The target is S-adenosylmethionine decarboxylase proenzyme 2 from Bacillales.

Target sequence: MEYSTFGKHIIVDLWGVDFSLLDDMHFLEYHLVTAADYSGAHVLNVSKKEFQPYGVTVLVLLSESHLSIHTYPEQNFAAIDCYTCGTTVEPQIAIDYIVNILKPERMHIKRLIRGIGEIVTAD

Starting minibinder sequence: DYLDRRRAEEVAKFTGAQLAEYEKIKAEVAAEFKAKGLTSPADNRDMIRVAFNKYMHKYYAEKHNNQ

Backbone model:
């Protein structure tokens, strides 16, 4: 299947992540950028924000895609998504890196294919 | 390259103690690369990236408590 609009989108919920990791903006920024680099993506820019009383958002802009995390430290929870266009970047590498750093007790993952006339689950 | 600029910016913020530890780690990694014959300009850039990541992983592991 050869669509110019083809993309892979991985959506991940992490539960049981330590509060201190999820409320450290610079730690999260560093590791998301590193995860993106290991996936083969080219990092163009990063946006980040700390929220009150707790919580962090990091958005990593990639050539034609993104990697993001939103954290809820009081709930030991993080929402991650990685969208990559084309076939040369492996978003699962970025996800695996982040999971190893955050060490969640549980995770839920959906792998999606989009841009082909519908959105389908890839597993 | 964004990642090269970012790394340089982070190193510029290191305290004296951080810089000393980073330079120690960089010397160790450089010796490993030299021992393997990895001496090209591309190898040197890889050596710097490896050293930086090794330092930063250690720093954050210690900050979040060796826990």
């Amino acid at each position: 299947m050869e669509y110019s609009t083809f993309g892979k989108h991985i959506i991940v919920d992490l539960w049981g992540v330590d509060f201190s990791l999820l409320d450290d903006m610079h730690f999260l920024e560093y590791h998301l950028v590193t995860a993106a680099d290991y996936s083969g993506a080219h990092v163009l820019n990063v946006s980040k924000k700390e929220f009150q009383p707790y919580g962090v958002t990091v958005l990593v802009l990639l050539s034609e895609s993104h990697l993001s995390i939103h954290t809820y430290p009081e709930q030991n929870f993080a929402a991650i998504d990685c969208y990559t266009c084309g076939t040369t970047v492996e978003p699962q590498i970025a996800i695996d890196y982040i999971v190893n750093i955050l060490k969640p007790e549980r995770m839920h993952i959906k792998r999606l294919i989009r841009g082909i006339g519908e959105i389908v689950t890839a597993d | 390259d964004y990642l090269d600029r970012r790394r340089a910016e982070e190193v510029a913020k290191f305290t004296g103690a951080q810089l000393a530890e980073y330079e120690k780690i960089k010397a160790e990694v450089a010796a490993e690369f030299k021992a393997k014959g990895l001496t090209s300009p591309a190898d040197n850039r890889d050596m710097i990236r490896v050293a930086f990541n090794k330092y930063m992983h250690k720093y954050y592991a210690e900050k979040h408590n060796n826990q």

Every structure here, and every shift in binding for better or worse, is a computed prediction that no measurement has confirmed.

Q: Binder N53, in helix 3, hydrogen-bonds to target Y30. What does N53I do?

A: It is expected to hurt greatly, so the starting design remains the running best. The mutant has no reliable modelled placement on the target. Isoleucine is branched and nonpolar, and this spot may need a compact polar side chain.

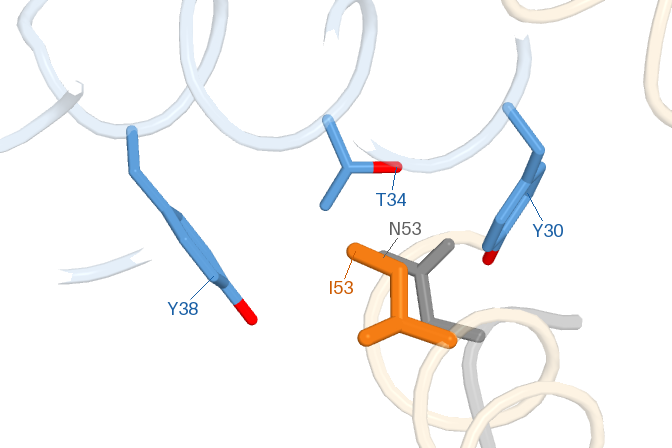
N53I is shown with the old side chain in gray, the new one in orange, and target Y30, T34 and Y38 in blue. These views use one predicted model apiece and draw its polar contacts as dashes; a bond that most other predictions lack is treated as absent in the text.

Q: One turn along, binder H57 rests against target Y30 and H31 and hydrogen-bonds to target Y97. How does H57L fare?

A: This change is expected to hurt badly and is dropped. No trustworthy complex emerges. Leucine's side chain cannot hydrogen-bond, which may leave polar target groups covered but without partners.

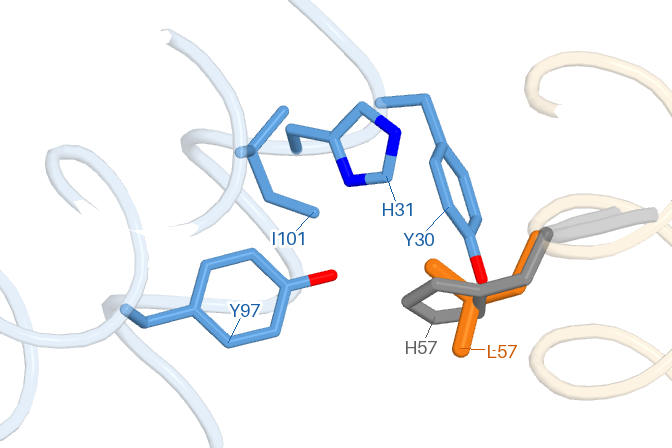
H57L is shown with target Y30, H31, Y97 and I101.

Q: Late in helix 3, binder H64 nestles among target S20, L21, D24 and F27, hydrogen-bonding to D24. What about H64Y?

A: It is expected to hurt severely, so histidine stays. The mutant's position on the target is uncertain. Tyrosine is longer and may be unable to fit this niche while keeping the hydrogen bond.

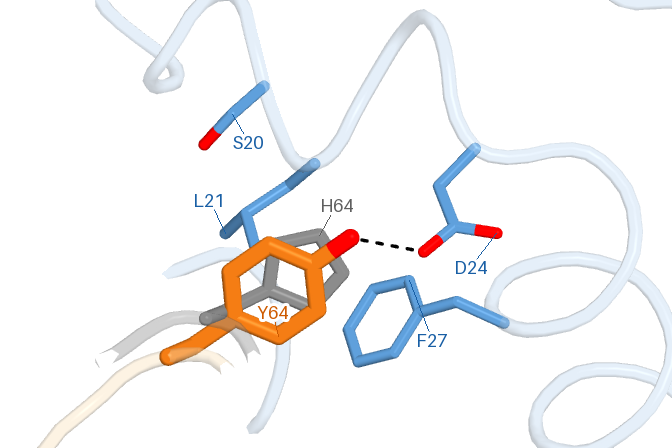
H64Y is shown with target S20, L21, D24 and F27.

Q: In helix 1, binder R6 lies against target E29 and V33, forming a salt bridge with E29. What follows from R6W?

A: The change is expected to help greatly, and this mutant becomes the running best. W6 hydrogen-bonds to target E29 and lies against E29, V33 and now Y30. Elsewhere, binder Y2 gains a hydrogen bond to the backbone of target V46, and binder R7 a salt bridge with target D37, although binder E10 comes close to the similarly charged target E29. Tryptophan probably suits this patch because its broad ring covers nonpolar surface while its NH still offers the glutamate a partner.

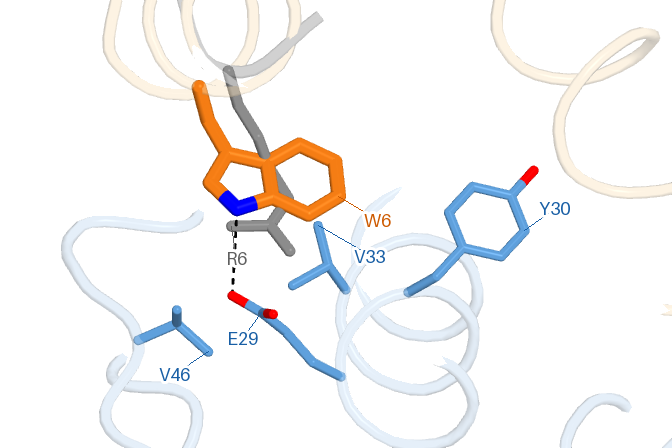
R6W is shown with target E29, Y30, V33 and V46.

Q: Binder F52, in helix 3, leans on target Y30. What happens with F52L?

A: It is expected to hurt a great deal and is set aside. L52 still touches target Y30, but the hydrogen bonds to that tyrosine from binder H57 and the backbone of binder N53 disappear, as does the salt bridge from binder R49 to target D37. N53 gains a bond to target Y38. The larger phenylalanine may hold helix 3 in the position its neighbours need.

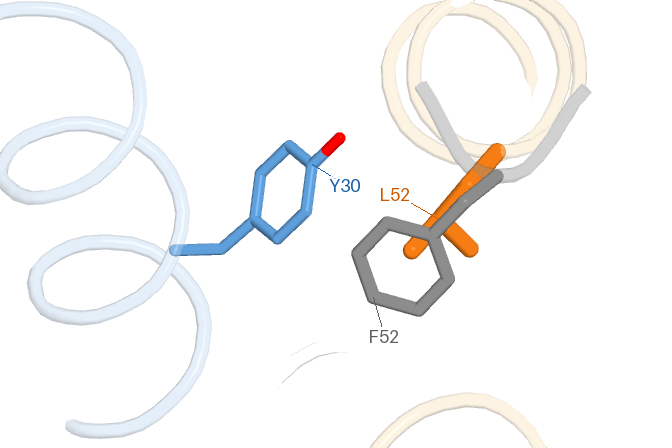
F52L is shown with target Y30.

Q: Q67, in the binder's terminal loop, has no lasting contact with the target. What does Q67E bring?

A: It is expected to make little difference and is not kept. E67 hydrogen-bonds to target S20, but a bond from a mobile chain end, competing with water, is probably worth little.

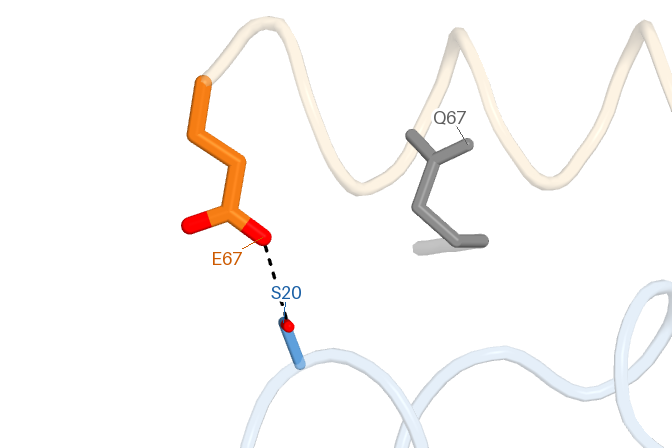
Q67E is shown with target S20, the old binder superimposed on the new pose.

Q: Binder Y60, in helix 3, sits against target H26, F27 and Y30 and hydrogen-bonds to the backbone of H26 and F27. How does Y60V compare?

A: It is expected to hurt greatly, and tyrosine stays. No dependable bound arrangement is found. Valine is probably too short to fill the space between the target's rings, and it has no hydroxyl to offer the backbone.

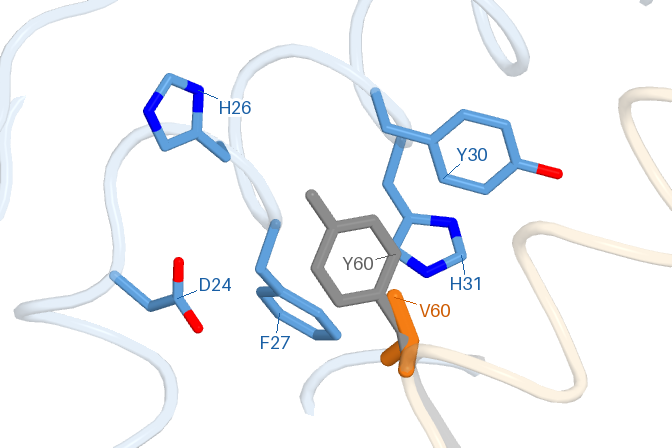
Y60V is shown with target D24, H26, F27, Y30 and H31.

Q: Binder E10, in helix 1, sits near target E29, another negative charge. What comes of E10V?

A: This change is expected to help, making R6W+E10V the running best. V10 makes no persistent target contact, and binder H57 no longer rests against target Y97, though their hydrogen bond remains. With no contact gained, relief of charge repulsion is the likely benefit.

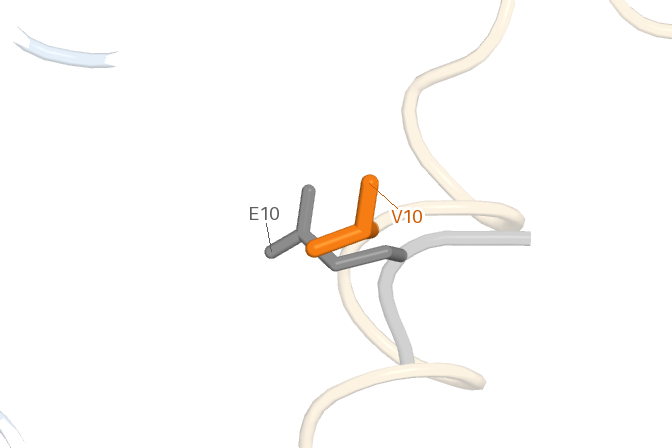
E10V is shown with no target residue close enough to draw.

Q: Further along helix 1, binder K13 has no regular partner on the target. Does K13E matter?

A: Binding is expected to stay about the same, so lysine is retained. E13 finds no partner either, and is presumably too far from the target for the charge reversal to register.

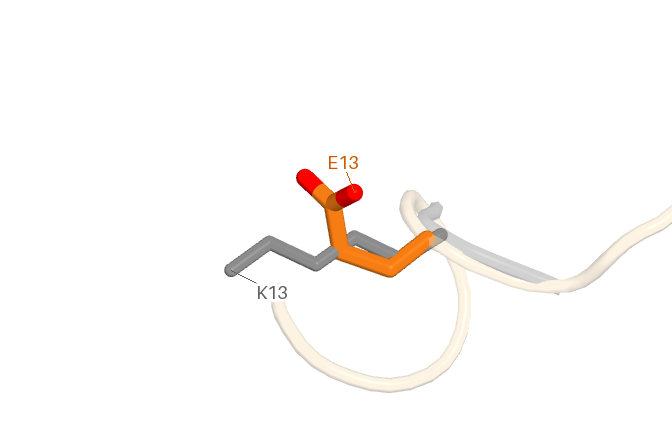
K13E is shown with no target residue within drawing range.

Q: Binder N53 now hydrogen-bonds to target Y30 through both its side chain and its backbone. What does N53Y do?

A: It is expected to hurt badly and is discarded. Y53 keeps the backbone bond, loses the side-chain bond to target Y30, presses against target Y30 and Y38, and hydrogen-bonds to target D37. These contacts alone do not explain so large a setback. Together with N53I, the result suggests that bulkier, more hydrophobic side chains sit poorly here.

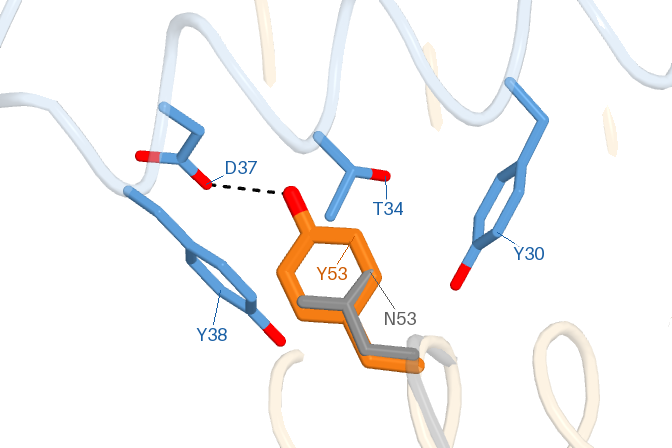
N53Y is shown with target Y30, T34, D37 and Y38.

Q: In the running best, binder Y60 lies against target F27 and Y30 and bonds to the backbone of target H26 and F27. What about Y60Q?

A: The change is expected to hurt severely and is not adopted. Q60 touches only target F27, and the backbone bonds are gone. Since neither valine nor glutamine substitutes, the site seems to need tyrosine's combination of a flat ring and a far-reaching hydroxyl.

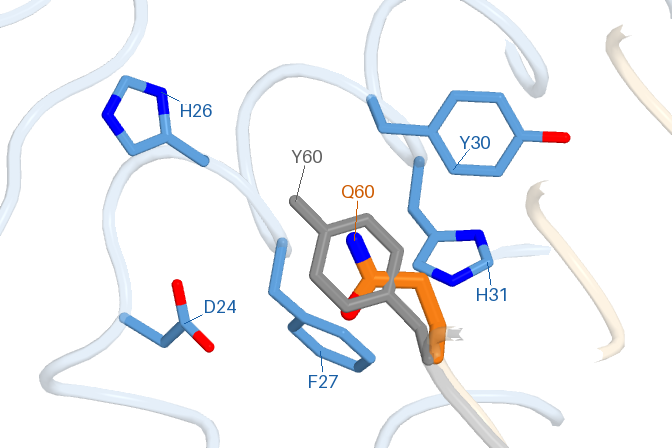
Y60Q is shown with target D24, H26, F27, Y30 and H31.

Q: Binder R49, in helix 3, forms a salt bridge with target D37. How does R49K fare?

A: It is expected to be roughly neutral, and the running best stands. K49 makes the same salt bridge, so arginine's particular shape appears unnecessary here.

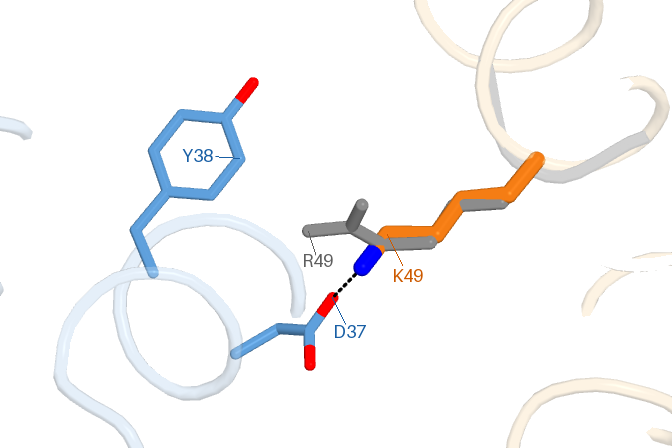
R49K is shown with target D37 and Y38.

Q: Binder A17, in helix 2, makes no sustained contact with the target. What follows from A17S?

A: It is expected neither to help nor to hurt appreciably, and alanine stays. S17 also lies outside the interface, where its hydroxyl probably has nothing on the target to reach.

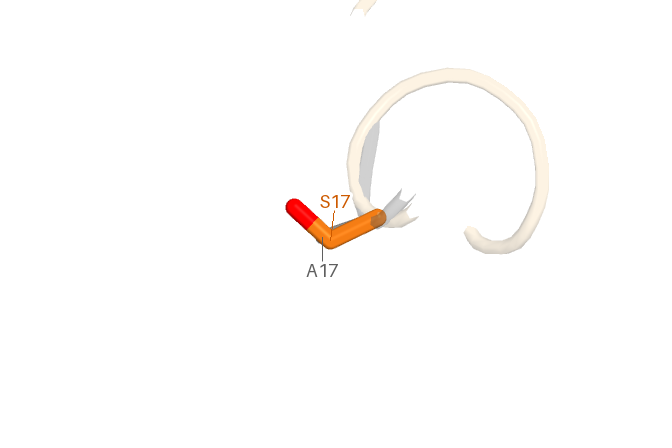
A17S is shown with no target residue near enough to include.

Q: Binder H57 now hydrogen-bonds to target Y30 and Y97 and touches target Y30 and H31. What happens with H57D?

A: It is expected to help, and R6W+E10V+H57D becomes the running best. D57 still touches and hydrogen-bonds to target Y30 but lets go of H31 and Y97, while binder N53 loses its side-chain bond to Y30. The shrinking set of contacts does not itself explain the gain. A carboxylate may accept a particularly good hydrogen bond from the tyrosine hydroxyl, something leucine at this position cannot do.

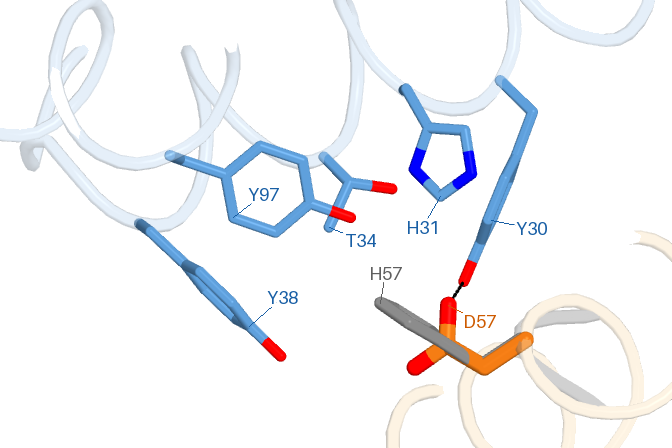
H57D is shown with target Y30, H31, T34, Y38 and Y97.

Q: Early in helix 1, binder L3 rests on target D37 and V43. How does L3Y compare?

A: It is expected to hurt greatly, so leucine remains. Y3 keeps those contacts, reaches target V33 and hydrogen-bonds to the backbone of target D37 and A41. Meanwhile, target D37 switches its salt bridge from binder R7 to binder R49. The contacts give no clear cause, though the larger ring may push helix 1 out of its preferred position.

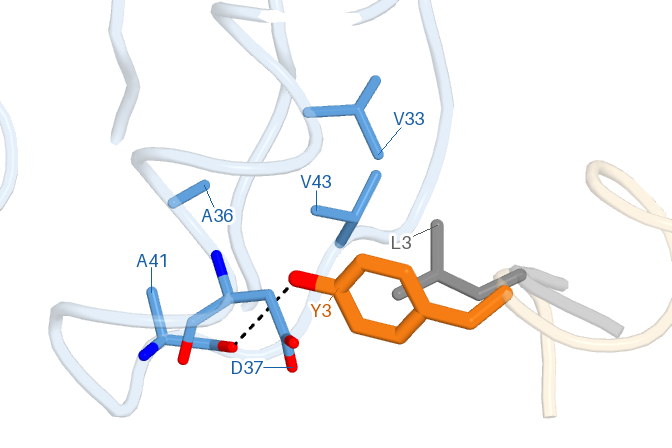
L3Y is shown with target V33, A36, D37, A41 and V43.

Q: Binder M56, in helix 3, lies against target Y30. What does M56D do?

A: This change is expected to hurt badly and is dropped. The mutant cannot be placed on the target with confidence. Aspartate probably replaces a nonpolar cover for the ring with a partly buried charge, right beside the negative binder D57.

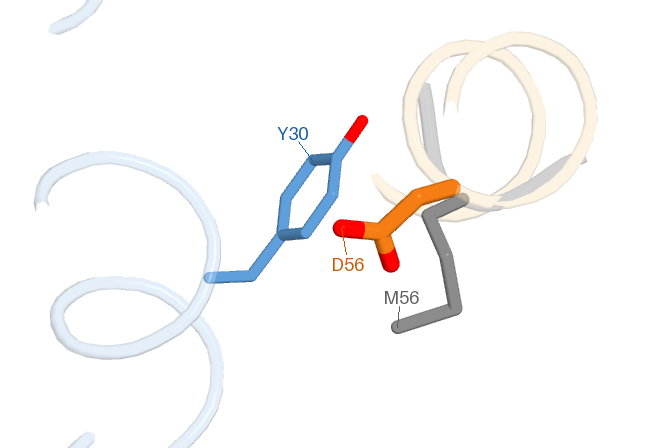
M56D is shown with target Y30, the mutant superimposed on the earlier design's pose.

Q: Binder H64 still contacts target S20, L21, D24 and F27, with its hydrogen bond to D24. What comes of H64R?

A: It is expected to hurt, and histidine is kept. R64 touches only target L21 and forms no salt bridge with target D24. As with tyrosine, the likely trouble is a side chain too long for a niche that suits a small polar ring.

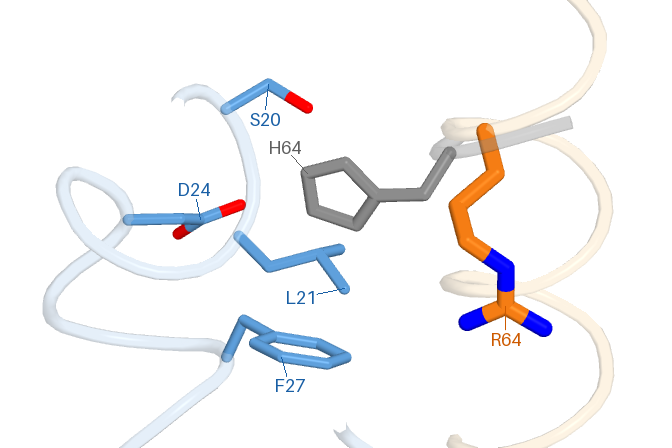
H64R is shown with target S20, L21, D24 and F27.

Q: Binder K63, in helix 3, forms a salt bridge with target D24. What about K63E?

A: The change is expected to hurt and is not carried forward. E63 places a negative charge near target D24, presumably turning attraction into repulsion.

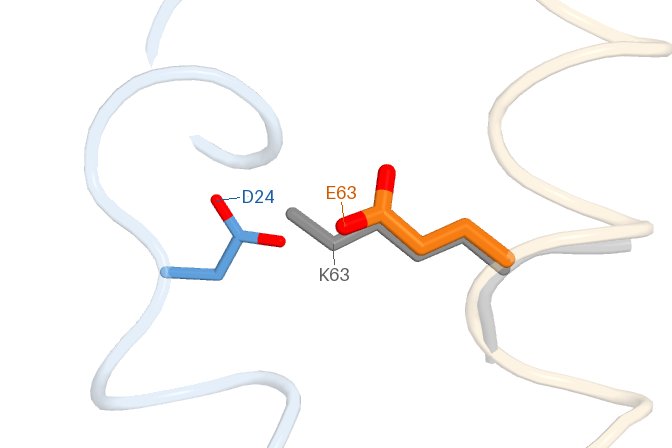
K63E is shown with target D24.

The best design overall carries R6W+E10V+H57D, which together are expected to help greatly relative to the start, and its interface is modelled with confidence.

Final sequence: DYLDRWRAEVVAKFTGAQLAEYEKIKAEVAAEFKAKGLTSPADNRDMIRVAFNKYMDKYYAEKHNNQ

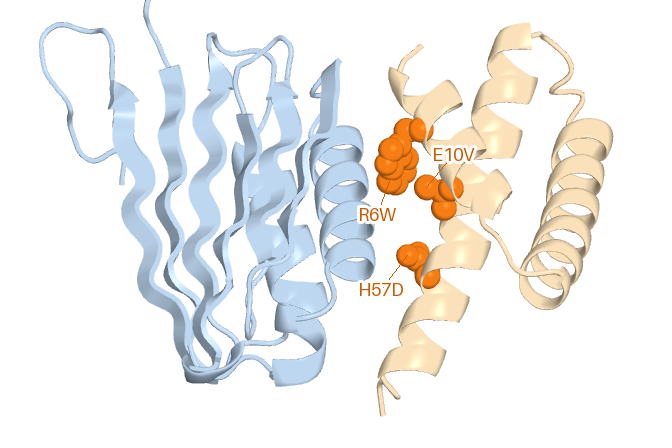
The whole final complex is shown with the target in pale blue, the binder in pale orange, and the side chains that differ from the start as orange spheres.

What, then, does this target want from a binder? The predictions favor surrounding target Y30, with large hydrophobic side chains at binder W6, F52 and M56 and compact polar ones at binder N53 and D57. They favor tyrosine at binder position 60, touching target F27 and Y30 while bonding to the target backbone. Near target D24, they favor histidine at binder position 64 and a positive charge at 63. In helix 1, binder Y2 lies along target V43 to V46, binder L3 rests on target D37 and V43, and binder R7 pairs with target D37, although Y2 and R7 are never varied.

The predictions disfavor acidic side chains at binder positions 10, 56 and 63, smaller residues at 52 and 60, leucine at 57, and extra bulk at 3, 53 and 64, even where that bulk adds contacts. They are largely indifferent to the changes tried at binder positions 13, 17, 49 and 67.